Student: Which surface does this minibinder cover on its target, an archaeal winged helix-turn-helix transcriptional regulator?

The target sequence is: MEKSLLVQFLGDTPFIRVVDFLIENSIFDYTKTELAENAGISRASLYNVWPVLEAYELVKASRKIGNTTLYKLNKENPVVQKLIELDLKISREFADVVVEGHKEEAVSA

The 67-residue starting binder is: GSAEFEAEKKEVLSFVSRKDFDLQAEIFAARQIQKKEAYREYLKSGLSPEEFGRYEIAKIALERKKQ

In silico complex, binder last:
Amino acid sequence: MEKSLLVQFLGDTPFIRVVDFLIENSIFDYTKTELAENAGISRASLYNVWPVLEAYELVKASRKIGNTTLYKLNKENPVVQKLIELDLKISREFADVVVEGHKEEAVSA
Amino acid sequence: GSAEFEAEKKEVLSFVSRKDFDLQAEIFAARQIQKKEAYREYLKSGLSPEEFGRYEIAKIALERKKQ
């Protein structure tokens, strides 16, 4: 899976990969297992970062299915709102760099 | 086509707020250039970035709701 500009800008760590996935999928909820799979990290890595995600209130419980809780990005948190704004700003400000990279790869192939 | 897309959008808005849908579409539109295949699909679509993002989010939301 291609790394987003957000992951590249902030660093490719399990924590940032989860945040990155949640920002791109902010209207959906997921089990922890689904979050790990979609973020491209192990369940152990997700377990290690989960306390930090909760401590900063970046995630919230959305619903329960049986004994399983689904979680989503906590968009009511002003910190999350700023992260989304940063993502949009990075994506838009560096669009020319990415497009030029795509042209260069197409020529080399 | 366009009529099918409008029906899909209407259905998604029955369970996702317009504010949330528009924000997610904006995020998707801004990100599509970062992914080679998504960028190619966007260019082939003839849609504005905004409309492409809305189309993609509507499809994903409807598929996920079925599950």
């Amino acid at each position: 899976m291609e790394k987003s500009l957000l992951v590249q800008f902030l660093g490719d760590t399990p924590f940032i990969r989860v945040v990155d996935f949640l920002i791109e999928n902010s209207i959906f909820d997921y089990t922890k297992t689904e979050l790990a799979e979609n973020a491209g990290i192990s369940r152990a890595s997700l377990y290690n970062v989960w306390p930090v995600l909760e401590a900063y209130e970046l995630v919230k419980a959305s619903r329960k299915i049986g004994n399983t809780t689904l979680y989503k990005l906590n968009k009511e948190n002003p910190v999350v709102q700023k992260l989304i704004e940063l993502d949009l700003k990075i994506s838009r400000e560096f669009a020319d760099v990415v497009v030029e990279g795509h042209k260069e790869e197409a020529v080399s192939a | 086509g366009s009529a099918e897309f409008e029906a899909e959008k209407k259905e998604v808005l029955s369970f996702v707020s317009r504010k949330d849908f528009d924000l997610q579409a904006e995020i998707f539109a801004a990100r599509q250039i970062q992914k080679k295949e998504a960028y190619r699909e966007y260019l082939k679509s003839g849609l504005s970035p905004e409309e492409f993002g809305r189309y993609e989010i509507a499809k994903i939301a409807l598929e996920r709701k079925k599950q």

Tutor: It covers an acidic patch at target D20, E24 and D87, the loop from N25 to Y30, and a largely nonpolar helical face from I84 to H102. All structures here are computed, and each substitution's effect is inferred from the predicted interface rather than measured.

Student: What does V16L+I27F+Q34R+K36R do to the binder?

Tutor: Predicted binding is much weaker, so the starting design remains the parent. There, binder V16 touches target I27, binder I27 rests against target I23, I84 and L88, and Q34 and K36 make hydrogen bonds across the interface. The variant cannot be placed reliably, and no single substitution can be blamed.

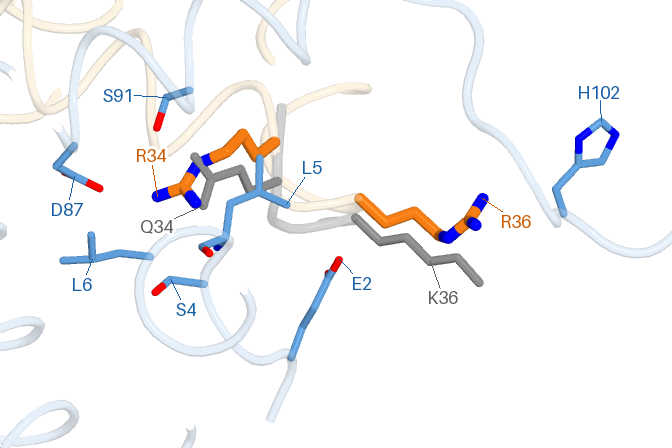
Q34R+K36R near target E2, L5, S91 and H102, with old side chains gray, new ones orange and target residues blue. The close-ups each come from a single predicted structure, whose polar contacts are dashed; some don't hold up in repeat predictions, and the text doesn't count them.

Student: What about Y55R?

Tutor: It ranks higher and becomes the parent. Neither side chain, on binder helix 4, steadily touches the target. Binder R64 no longer sits near the like charge of target R63, so the benefit may be indirect.

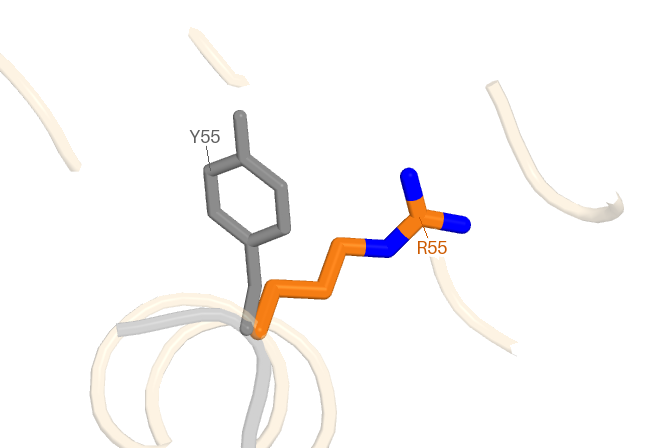
Y55R, with no target residue close enough to draw.

Student: And F21L+I27Y+F28D+R64T?

Tutor: That ranks far lower, with no dependable pose. In the parent, binder I27 meets nonpolar target I23 and I84, while binder R64 pairs with target E34. Tyrosine may crowd the first site, threonine may fall short of the second, and aspartate may repel target E24, but these effects aren't separated.

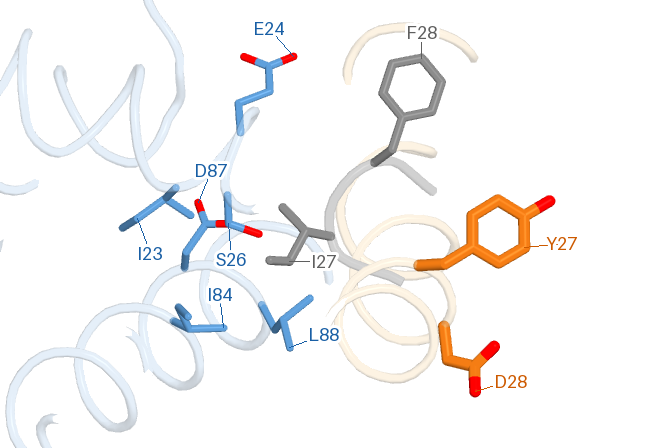
I27Y+F28D laid onto the parent's pose, near target I23, E24 and I84.

Student: How does E8M+R18K+R54E+I60M fare?

Tutor: Predicted binding is stronger, and all four carry forward. Only position 60, on helix 4, keeps steady contact, lying against target F28 before and after. Flexible methionine may fit that ring better, though the other substitutions could contribute.

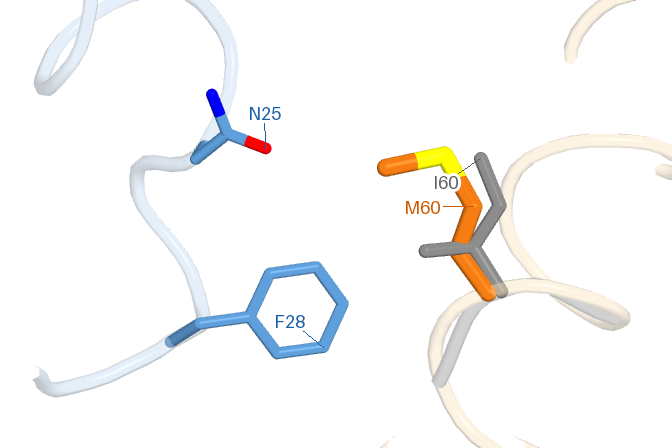
I60M beside target N25 and F28.

Student: What happens with A7K+Q24N+K36G+E54K?

Tutor: It ranks lower, so the parent stays. Binder N24 preserves glutamine's hydrogen bonds to target E24, S26 and I27. Glycine on helix 3 loses lysine's contacts with target E2, H102 and E105, and neighboring binder I33, Q34 and Y39 lose contacts too. Glycine may loosen this segment, but it isn't tested alone.

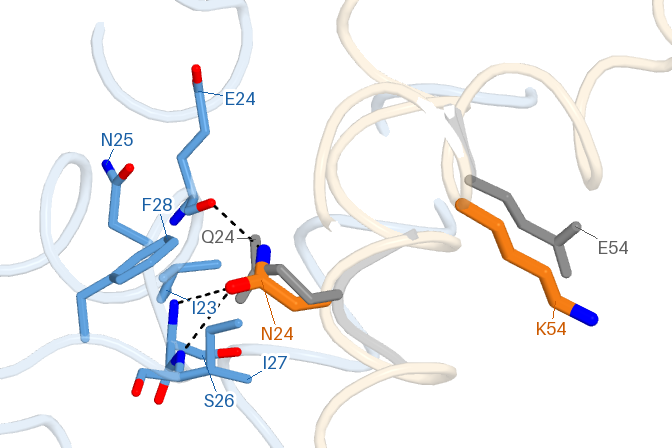
Q24N+E54K, with target E24, S26, I27 and F28.

Student: What does binder D20T do?

Tutor: Predicted binding is far weaker. This helix 2 position trades a salt bridge with target K75 for contact with target I27. Threonine's branched side chain may sit awkwardly in the helix or against that loop, though the contacts don't settle the cause.

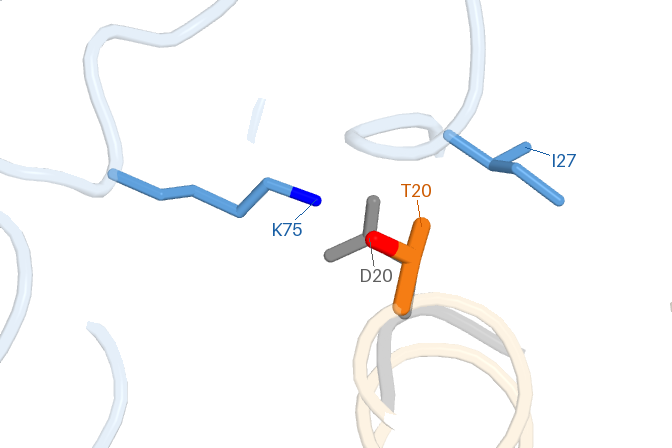
D20T near target I27 and K75.

Student: And D20E+R31I+I33M+R64A?

Tutor: This variant ranks far lower and has no trustworthy placement. The parent's R31 forms salt bridges with target D20, E24 and D87, and its R64 with target E34. Isoleucine and alanine cannot pair with those acids, a plausible cost, although four substitutions share the result.

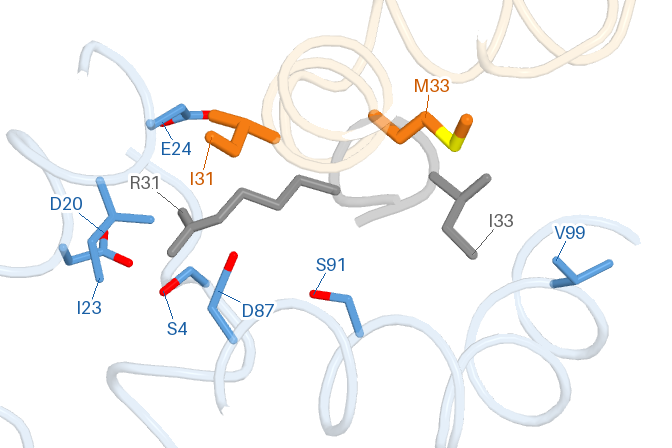
R31I+I33M laid onto the parent's pose, near target D20, E24, D87 and V99.

Student: How about D20W+R64M?

Tutor: Much weaker predicted binding. Tryptophan touches target K75 without a salt bridge. Methionine still lies against target F28 and Y30, but loses arginine's bonds to target E34 and the D29 backbone. Nonpolar contact alone may be insufficient there, or the bulky tryptophan may be responsible.

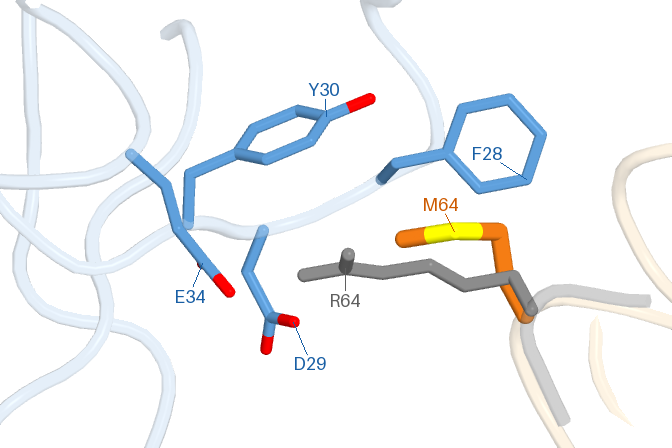
R64M with target F28, D29, Y30 and E34.

Student: What comes of G53A?

Tutor: It ranks higher and is kept. Neither residue has a lasting target contact. Alanine favors helices more than glycine does, so it may steady helix 4, which carries binder M60, A61 and R64.

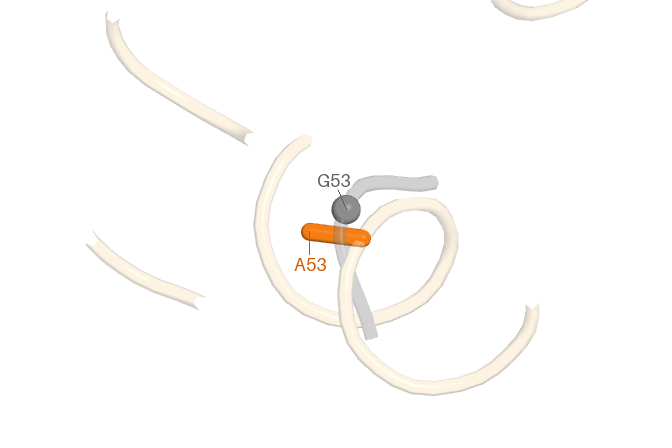
G53A, with no target residue within drawing range.

Student: And A58V?

Tutor: Predicted binding is about the same, and alanine stays. Neither side chain at this helix 4 position consistently reaches the target.

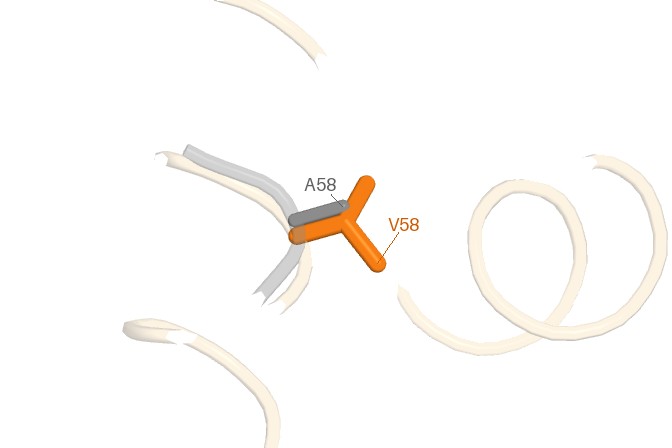
A58V, with no target residue near enough to show.

Student: What about V16A+E26K+I33T+K36G?

Tutor: It ranks far lower. E26K replaces a salt bridge to target R92 with a potentially repelling positive charge. Alanine only grazes target I27, threonine loses the backbone hydrogen bond with target H102, and glycine gives up lysine's contacts. The losses are too widespread to assign to one substitution.

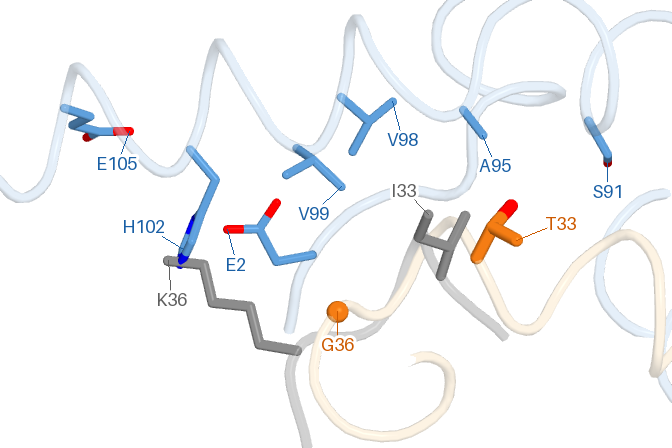
I33T+K36G near target E2, V98, H102 and E105.

Student: How does Q32M+I33P compare?

Tutor: Predicted binding is stronger, making this the parent. Near the end of helix 2, proline rests on target A95 where isoleucine touches V98, and the backbone hydrogen bond to target H102 persists. Position 32 has no steady contact either way. Proline's rigidity may suit the approaching turn, but the credit belongs to the pair.

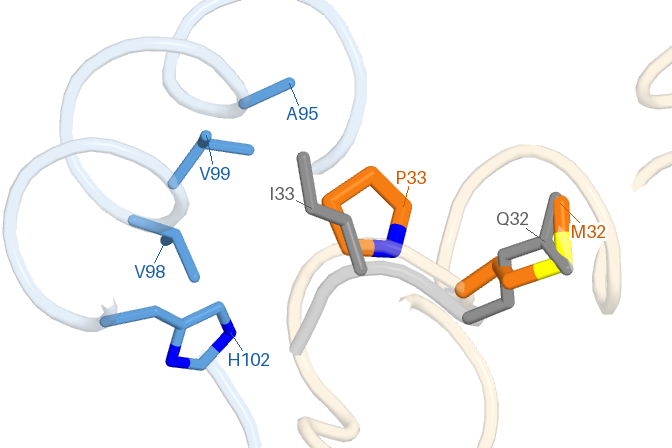
Q32M+I33P beside target A95, V98, V99 and H102.

Student: What does K36R do alone?

Tutor: The ranking barely moves, so lysine stays. Arginine keeps the salt bridge with target E105 and hydrogen-bonds to target H102 instead of E2, apparently an even trade.

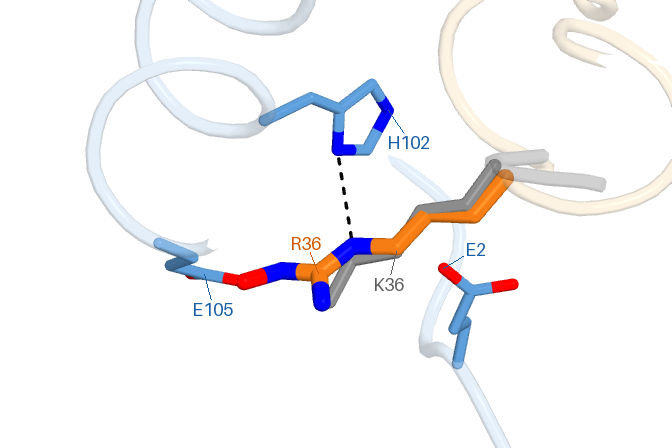
K36R with target E2, H102 and E105.

Student: And A3E+Q24N+K35N+K36P?

Tutor: It ranks about level and isn't adopted. Binder N24 again preserves the hydrogen bonds, while the lysines' salt bridges to target E24 and E105 disappear. Those bridges look dispensable, so any harm from K36G may involve flexibility more than charge.

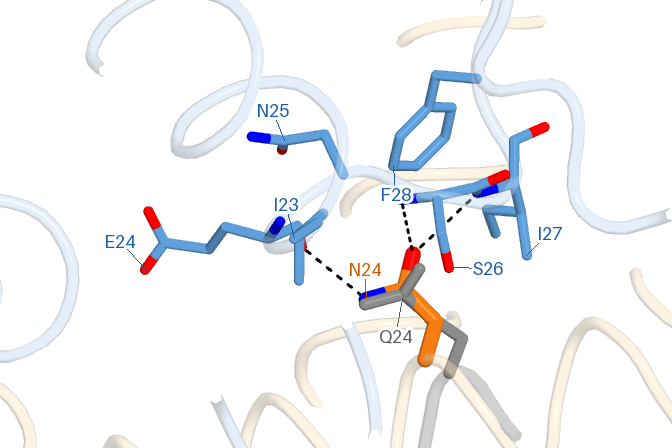
Q24N near target E24, N25, S26 and I27.

Student: What happens with R31F?

Tutor: Predicted binding is far weaker, and the pose becomes uncertain. In the parent, this helix 2 arginine bridges target D20 and D87. Phenylalanine offers those acids an uncharged ring, which suggests that the charge pairing matters greatly.

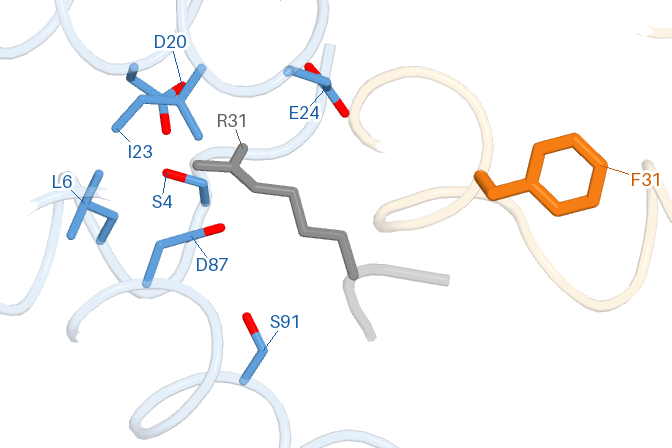
R31F laid onto the parent's pose, near target D20, E24 and D87.

Student: And binder D20G?

Tutor: Predicted binding is essentially unchanged, and the parent stays. Glycine loses the salt bridge and only brushes target I27 and K75. The D20T penalty therefore probably reflects threonine's shape more than the missing charge.

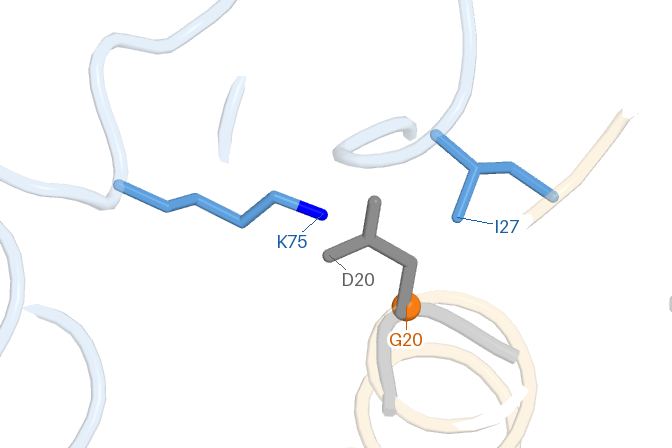
D20G beside target I27 and K75.

Student: Which design is best overall?

Tutor: The one carrying E8M+R18K+Q32M+I33P+G53A+R54E+Y55R+I60M. It ranks far above the start, with a confidently predicted interface.

Its sequence is: GSAEFEAMKKEVLSFVSKKDFDLQAEIFAARMPQKKEAYREYLKSGLSPEEFAEREIAKMALERKKQ

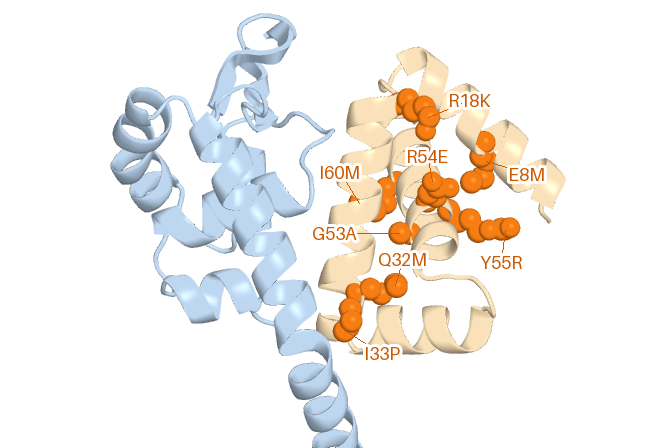
The final complex, with the target pale blue, the binder pale orange and side chains that differ from the start as orange spheres.

Student: So what does this target want from a binder?

Tutor: On binder helix 2, the predictions favor R31 facing the acidic patch, the contact best supported by a single substitution. Less directly, they favor aliphatic L23 and I27 against target I84, an amide at 24 for the target loop, and an acid at 26 opposite target R92. On helix 4, they favor M60 and A61 against target F28, with R64 reaching target D29 and E34.

Binder A53 and R55 help without steady contact, and M32 with P33 helps as a pair. Position 36 appears to accept lysine, arginine or proline, and position 20 aspartate or glycine. The predictions disfavor threonine at binder position 20 and nonpolar residues at 31. Judging only from combined substitutions, they also disfavor aromatics at 27, glycine at 36 and replacing R64.